# Edits to a minibinder against L-threonylcarbamoyladenylate synthase

The target is a bacterial L-threonylcarbamoyladenylate synthase, an enzyme that makes a precursor for tRNA modification. The site combines an exposed, glutamate-rich strand at its C terminus with the face of a neighbouring helix. All structures and binding outcomes here come from computational prediction, not measurement.

Target sequence: MIRSSSSQAHPVEQVRWSQLEAPVLRAVEVLVGGGVVVYPTETVYGIGTSLTVGDEGIERVRRAKGSPPGRPFLVLVDSLERAFSLWSTVSPLARQLAERHWPGPLTLIAPAAKGLPEGLLGRVERDGEELSTVSVRVPGDLRLTRLLRALGAPLLSTSANLKGEPPPVRFADVDVQALRPDLAIDAGACVGGLPSTLVSVAGSEPMVLRQGELVIEEFES

Starting binder, 64 residues: STEIFLIELDDDDDDDEALKSKAREMFKSILKKNGLSRKGARMKAARIRNKRTGTTYLLIIIFT

Backbone model:
């Protein structure tokens, strides 16, 4: 077995988000090539790859984070129409929440459409049966929306933290050297500072799985 | 059948009891408008607050 004696890690390519189109175009170029990108959202920094890479891309991101197998990702899309196409059913509640809070800091989990990569899928039990689910968000960051539109494909996404660490709000808090993305986009601090609120509408009743920028307080009946 | 309402709230509507009362009045109004009795109907309500914008909503879900 022959190994290089060089121990120096090569620098990760970094660009700053500016008012110009160049950083978006570079990110699209990397994603179209099957690469992994760290990017800001209006809540926290994300790491992901194009859905068109499929399970291979999901596995690469999972390894970079040190995440255990079977943990689902979310999918970022640029529109309600594209979001709804990822679900087999769009309940009245899912539609109302999406129409009111998207683009924005809400992630919705609903029954998955057929044909999605296995590593994307979550699971929920309903009436003794296991259903596949997918988590979807239309993010509120305008440049991320432009990136998604230019990419022309959903972006597989998770927070850009290592296992056990909090989701990073500032680029300085992203461990770029440990994550080893093909490109990291530096926009300083994200506006929100809290992750998206996670709501499941896949079961018989809605459930808030994570409180975030939207605080949802159910009244007792 | 399920009806969903998201009502944006003014700043002075942050009292939980007032919001519960508003939800109950809406429930009664919807039942009357649709000619339904409370038998077989139920309601869930929640406050949704966007911490960044400060915007608050009353979510009402009516199952009939």
């Amino acid at each position: 077995m022959i190994r290089s004696s060089s121990s120096q890690a090569h620098p990760v390519e970094q660009v700053r988000w500016s008012q110009l189109e160049a950083p978006v175009l570079r990110a699209v170029e990397v994603l179209v090539g099957g690469g992994v990108v760290v990017y800001p959202t209006e809540t926290v920094y994300g790491i992901g790859t194009s859905l068109t890479v499929g399970d291979e891309g999901i596995e690469r991101v999972r390894r970079a984070k040190g995440s255990p197998p079977g943990r689902p990702f979310l999918v970022l899309v640029d529109s309600l129409e594209r979001a709804f196409s990822l679900w087999s059913t769009v309940s009245p509640l899912a539609r109302q929440l999406a129409e009111r809070h998207w683009p924005g800091p809400l992630t919705l989990i609903a029954p998955a459409a057929k044909g999605l990569p296995e590593g994307l899928l979550g699971r929920v039990e309903r009436d003794g049966e296991e259903l596949s689910t997918v988590s979807v968000r239309v993010p509120g960051d305008l440049r991320l929306t432009r990136l998604l539109r230019a990419l022309g494909a959903p972006l597989l996404s998770t927070s850009a933290n290592l296992k056990g660490e909090p989701p990073p709000v500032r680029f300085a808090d992203v461990d770029v050297q440990a994550l080893r993305p093909d490109l990291a986009i530096d926009a300083g601090a994200c506006v929100g500072g809290l992750p998206s609120t996670l709501v499941s509408v896949a079961g018989s009743e809605p459930m808030v799985l994570r409180q975030g920028e939207l605080v949802i307080e159910e009244f007792e009946s | 059948s399920t009806e969903i309402f998201l009502i944006e709230l003014d700043d002075d509507d942050d009292d939980d009891e007032a919001l519960k009362s508003k939800a109950r009045e809406m429930f009664k109004s919807i039942l009357k408008k649709n000619g339904l009795s409370r038998k077989g109907a139920r309601m869930k309500a929640a406050r949704i607050r966007n911490k960044r914008t400060g915007t608050t909503y009353l979510l009402i879900i009516i199952f009939t």

The binder's second strand pairs with the target's, with A45, R47, R49 and loop residue K51 making backbone hydrogen bonds to target F219, E217, V215 and E213, respectively. Its first and third strands lie against the target helix from P92 to H101, while its first helix covers target F219. Each variant is compared with the parent sequence, the best design up to that point.

## 1. L6K+N50Y

With L6K+N50Y, predicted affinity is much lower. In the parent sequence, binder L6 on the first strand rests against target R100, and binder N50 on the second against target L214. The variant cannot be placed reliably. A lysine may be repelled by the arginine, or a tyrosine may crowd the strand pairing, but the effects cannot be separated.

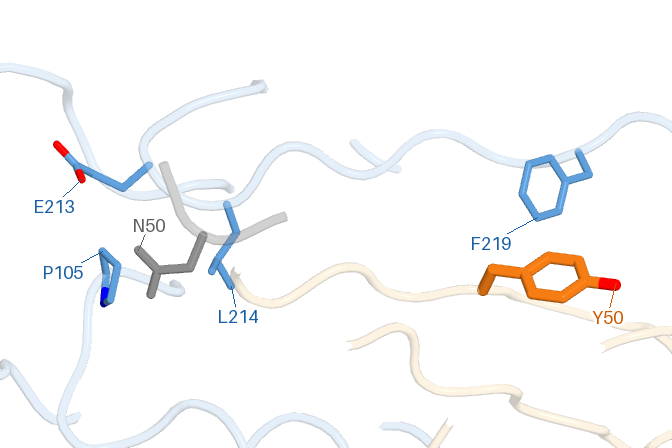
N50Y laid onto the parent pose near target P105, E213, L214 and F219, with the old side chain gray, the new one orange and target residues blue. Only one of the repeated predictions is pictured each time, with dashes for its possible hydrogen bonds; the text goes by what most predictions agree on, which may be fewer bonds.

## 2. I4Y

I4Y is a poorer predicted binder. Binder I4, on the first strand, nestles against target P92, L93 and Q96, whereas the tyrosine variant has no dependable pose. The ring is probably too large for this patch of helix.

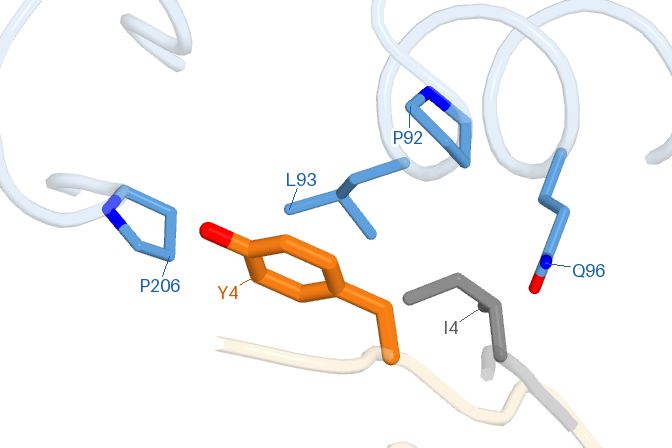
I4Y beside target P92, L93, Q96 and P206.

## 3. L59I

Predicted affinity decreases with L59I. Binder L59 reaches from the third strand to target L93, and after the edit the binding mode is uncertain. Size and hydrophobicity are essentially unchanged, which suggests that the position of the side chain's branch matters.

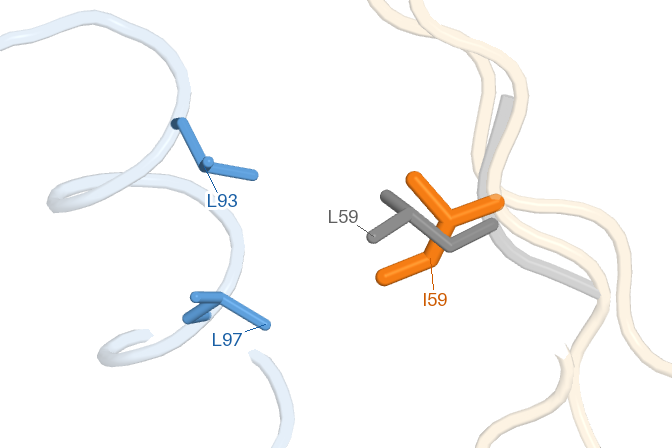
L59I with target L93 and L97.

## 4. R52V

R52V scores about level with the parent sequence and is not kept. Binder R52, in a loop, lies against target V191, while the valine meets target V53 and E56 in a different pose. Because the binder has moved, the tie says little about how valine suits the original site.

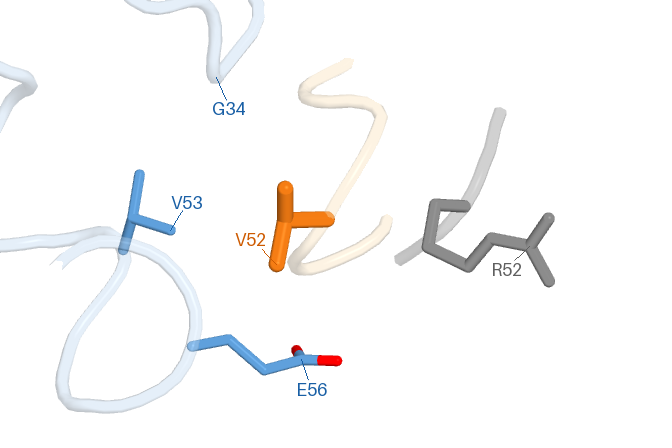
R52V near target G34, V53 and E56, with the old binder laid onto the new pose.

## 5. A46S

A46S scores far below the parent sequence. Binder A46 sits within the pairing strand against target E218, and no convincing complex emerges with serine. The added hydroxyl may be shielded from water without finding a hydrogen-bond partner, though the contacts alone do not explain so large a loss.

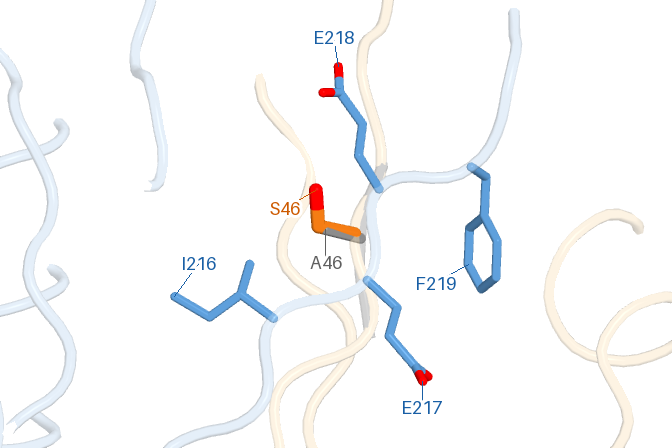
A46S laid onto the parent pose alongside target I216, E217, E218 and F219.

## 6. L6I

Predicted affinity increases with L6I, and this variant becomes the parent sequence. Where leucine meets only target R100, isoleucine also contacts Q96 and L97, and a hydrogen bond involving the backbone links it to R100. Isoleucine branches at the beta carbon, which suits a strand and may present a broader nonpolar face to the helix.

Elsewhere, binder A23, M43 and K44 gain contact with target F219, E220 and S221, respectively. Binder D16 leaves target F219, and binder A46 eases away from target E218.

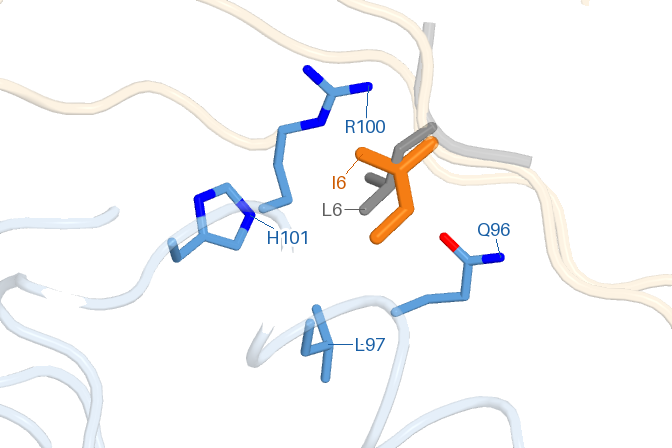
L6I against target Q96, L97, R100 and H101.

## 7. A23T+L58F

A23T+L58F is a much poorer predicted binder. Binder A23 in the first helix and L58 in the third strand both adjoin the ring of target F219, and the variant has no trustworthy pose. Both edits add bulk, so either could take up space that the ring needs.

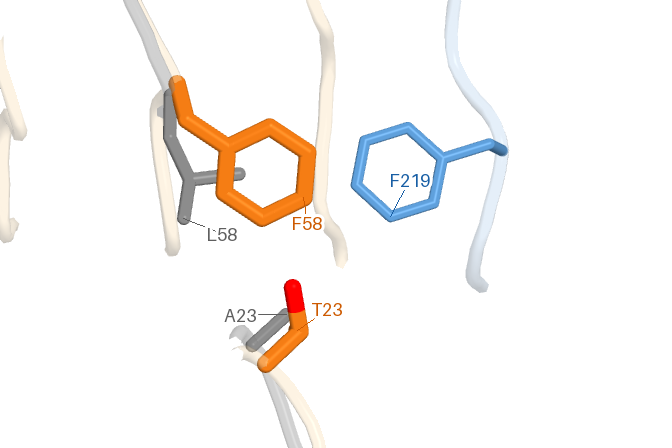
A23T+L58F laid onto the parent pose around target F219.

## 8. A46S+I61L

For A46S+I61L, predicted affinity decreases sharply. Binder A46 now only grazes target I216 through F219, while binder I61 on the third strand leans on target L93. The variant's placement is unresolved. Since A46S alone is very costly in variant 5, it may account for this loss too, leaving the effect of I61L unknown.

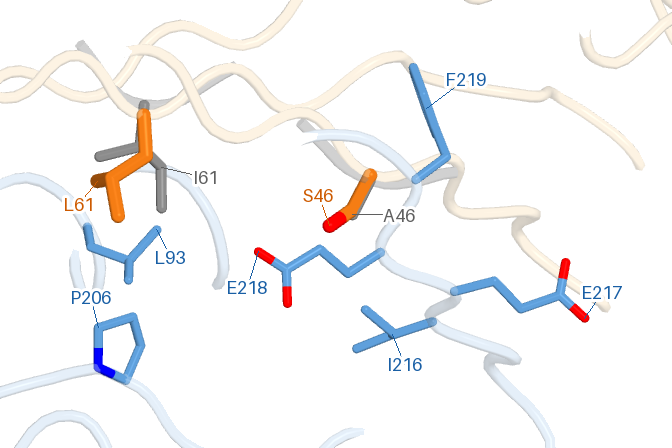
A46S+I61L laid onto the parent pose with target L93, P206 and I216 through F219.

## 9. R24Y+N50Q

R24Y+N50Q scores far below the parent sequence. Binder R24, in the first helix, forms a salt bridge with target E220, and binder N50 touches target L214. No reliable pose shows what the replacements do. Tyrosine gives up the positive charge and glutamine lengthens the side chain, and either might be responsible.

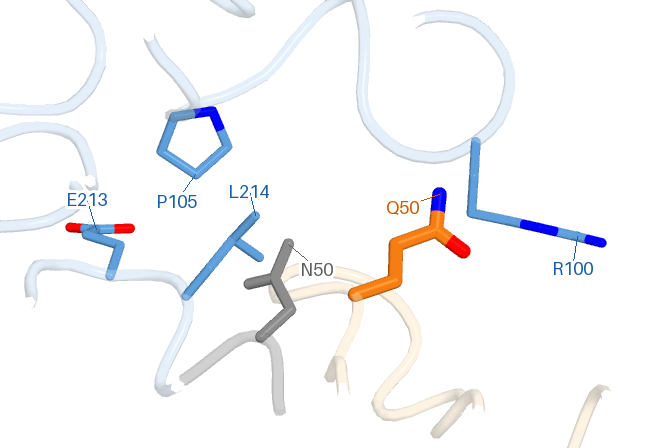
N50Q laid onto the parent pose near target R100, P105, E213 and L214.

## 10. I48M+R52H

Predicted affinity is much lower with I48M+R52H. Binder I48 sits against target L214 and I216, the hydrophobic part of the partner strand, whereas binder R52 merely brushes target E42, V191 and E213. The variant does not dock convincingly. Replacing a well-seated, beta-branched residue with flexible methionine seems the likelier cause, but neither edit is isolated.

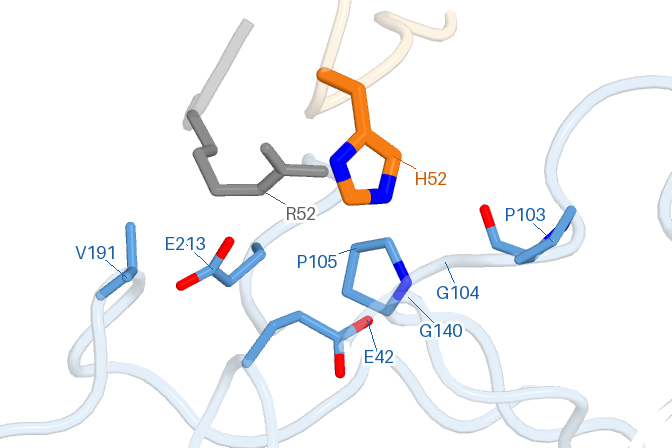
R52H laid onto the parent pose, with target residues including E42, P105, V191 and E213.

## 11. R24K+Y57F

R24K+Y57F makes a far poorer predicted binder. In the parent sequence, binder R24 pairs with target E220, and binder Y57 on the third strand lies against target R100 and H101. The variant keeps both the charge and the ring, yet has no well-defined pose. Arginine's reach and hydrogen-bonding geometry may matter, or tyrosine's hydroxyl beside those polar residues, or both.

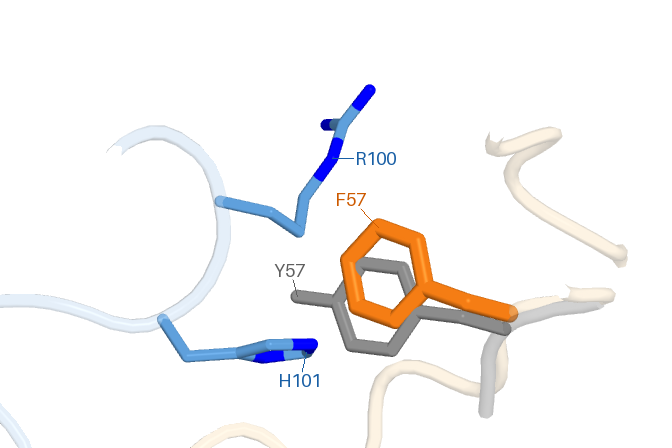
Y57F laid onto the parent pose beside target R100 and H101.

## 12. A46I+I48L

With A46I+I48L, predicted affinity decreases greatly. Both positions lie on the same face of the pairing strand, where binder A46 skims target I216 through F219 and binder I48 meets target L214 and I216. The new contacts are uncertain. Taken with the serine variants, this hints that position 46 has little room beyond a methyl group, although altered branching at 48 could also be to blame.

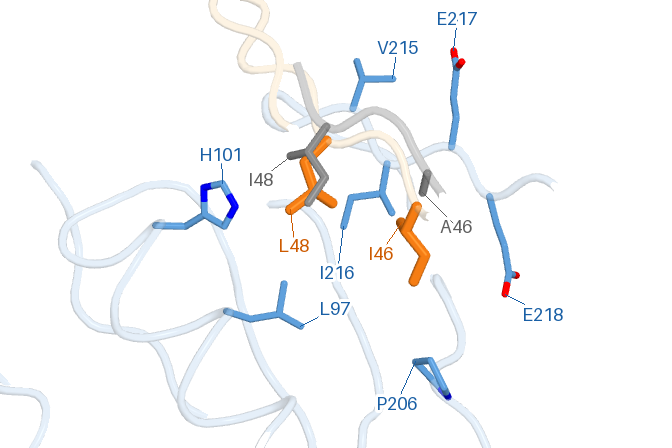
A46I+I48L among target L97, H101, P206 and V215 through E218.

## 13. I4V+K20R

With I4V+K20R, predicted affinity is much higher, and both edits enter the parent sequence. Binder V4 retains isoleucine's contacts with target P92, L93 and Q96, consistent with this patch preferring a compact residue to tyrosine.

In the binder's first helix, R20 lies against target F219 as lysine does, but adds a hydrogen bond to that residue's backbone and a salt bridge to target E220. Binder K44 also regains the salt bridge to target E218 seen in the starting design. Arginine's guanidinium group can engage several acceptors at once, making it a plausible source of the gain, though the valine may contribute too.

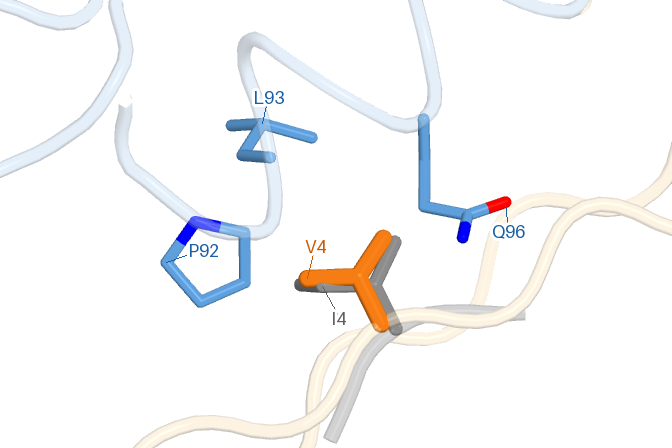
I4V against target P92, L93 and Q96.

## 14. K44I+R47F

K44I+R47F scores far below the parent sequence. Binder K44 forms salt bridges with target E205 and E218 and touches S221, while binder R47 pairs through its backbone with target E217. The variant cannot be positioned with confidence. Phenylalanine could in principle keep that backbone bond, so the likelier problem is the loss of positive charge beside an acidic surface, from either edit or both.

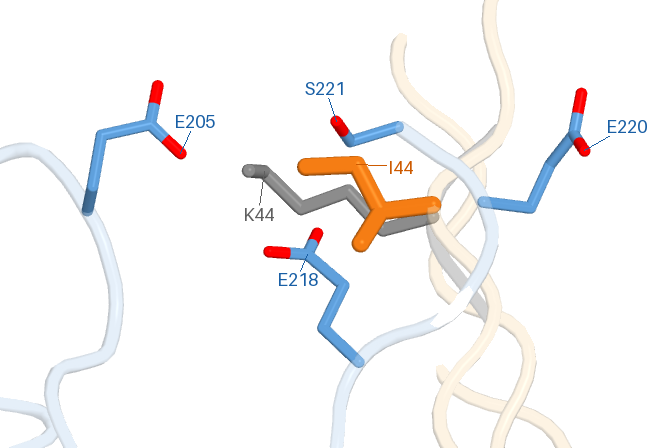
K44I laid onto the parent pose near target E205, E218, E220 and S221.

## 15. F63L

F63L leaves predicted affinity about unchanged and is not carried forward. At this position on the binder's third strand, neither phenylalanine nor leucine makes a persistent contact with the target, which probably explains the tolerance.

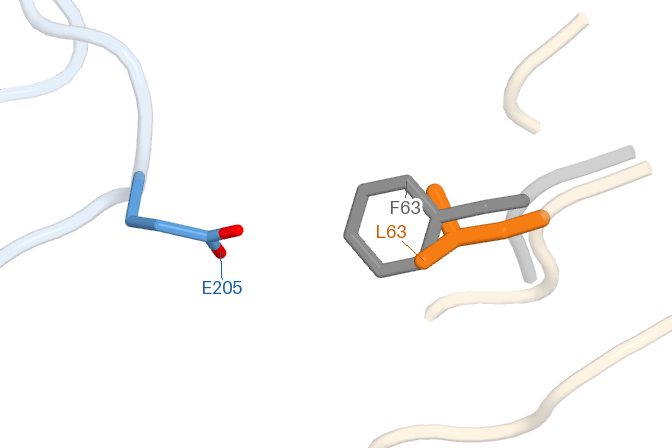
F63L with target E205.

## 16. K51V+F63Y

K51V+F63Y is a better predicted binder, and both edits are kept. In the binder's loop, V51 preserves lysine's backbone hydrogen bond and contact with target E213, but gives up target L194 and V215. Binder Y63 makes glancing contact with target E205 and P206, where phenylalanine has no stable partner. These changes do not clearly explain the gain. Valine may stiffen the end of the pairing strand, or the hydroxyl may suit the nearby glutamate, but neither edit is tested alone.

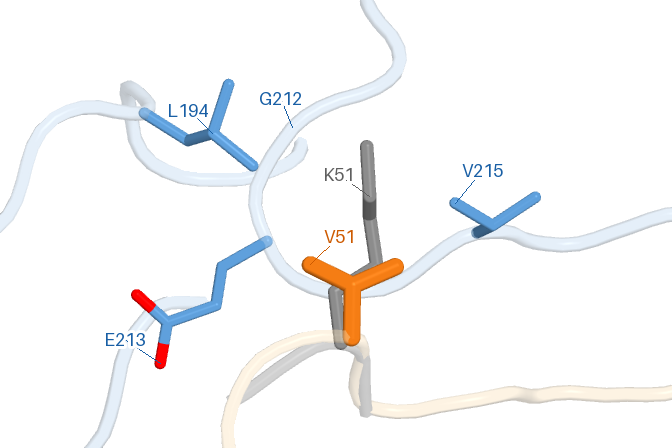
K51V beside target L194, G212, E213 and V215.

## The resulting design and the target's preferences

The best design is variant 16, which carries I4V+L6I+K20R+K51V+F63Y. Its predicted affinity is much higher than that of the starting design, and its interface is modelled with confidence.

Final sequence: STEVFIIELDDDDDDDEALRSKAREMFKSILKKNGLSRKGARMKAARIRNVRTGTTYLLIIIYT

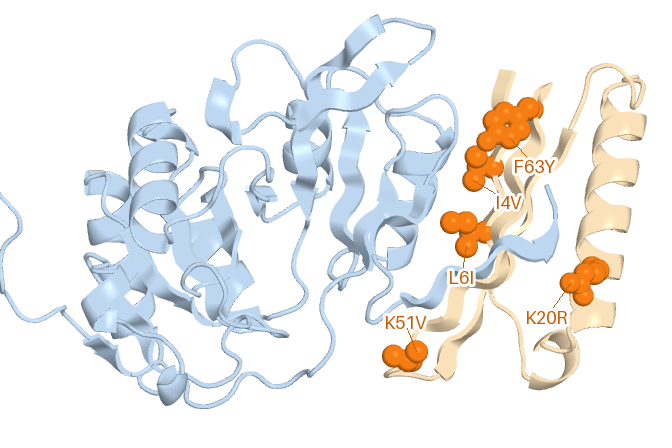
The whole final complex, with the target pale blue, the binder pale orange and side chains that differ from the start as orange spheres.

The predictions favor a binder that pairs with the target's terminal strand through the backbone of positions 45, 47, 49 and 51. Along that binder strand they favor keeping a small A46, a branched I48 against target L214 and I216, and N50, although the last two are only changed in paired edits.

Against the target helix, shape appears to matter as much as hydrophobicity. The favored binder has compact V4 and beta-branched I6, with L59 and I61 on target L93 and Y57 beside target R100 and H101.

Target F219 is enclosed by binder L19, R20, A23, A45 and L58. Around it, basic side chains complement the glutamates: binder R24 meets target E220, binder R42 and K44 meet target E205, and K44 also reaches target E218. Binder R47 and R52 pair with target E217 and E213. The polar contacts of binder R20 in variant 13 do not persist in the final model, so their role is less certain.

The predictions argue against tyrosine at binder position 4, serine at 46 and isoleucine at 59. With less certainty, since the edits come in pairs, they also argue against adding bulk around target F219 or removing positive charge next to the target's acidic strand.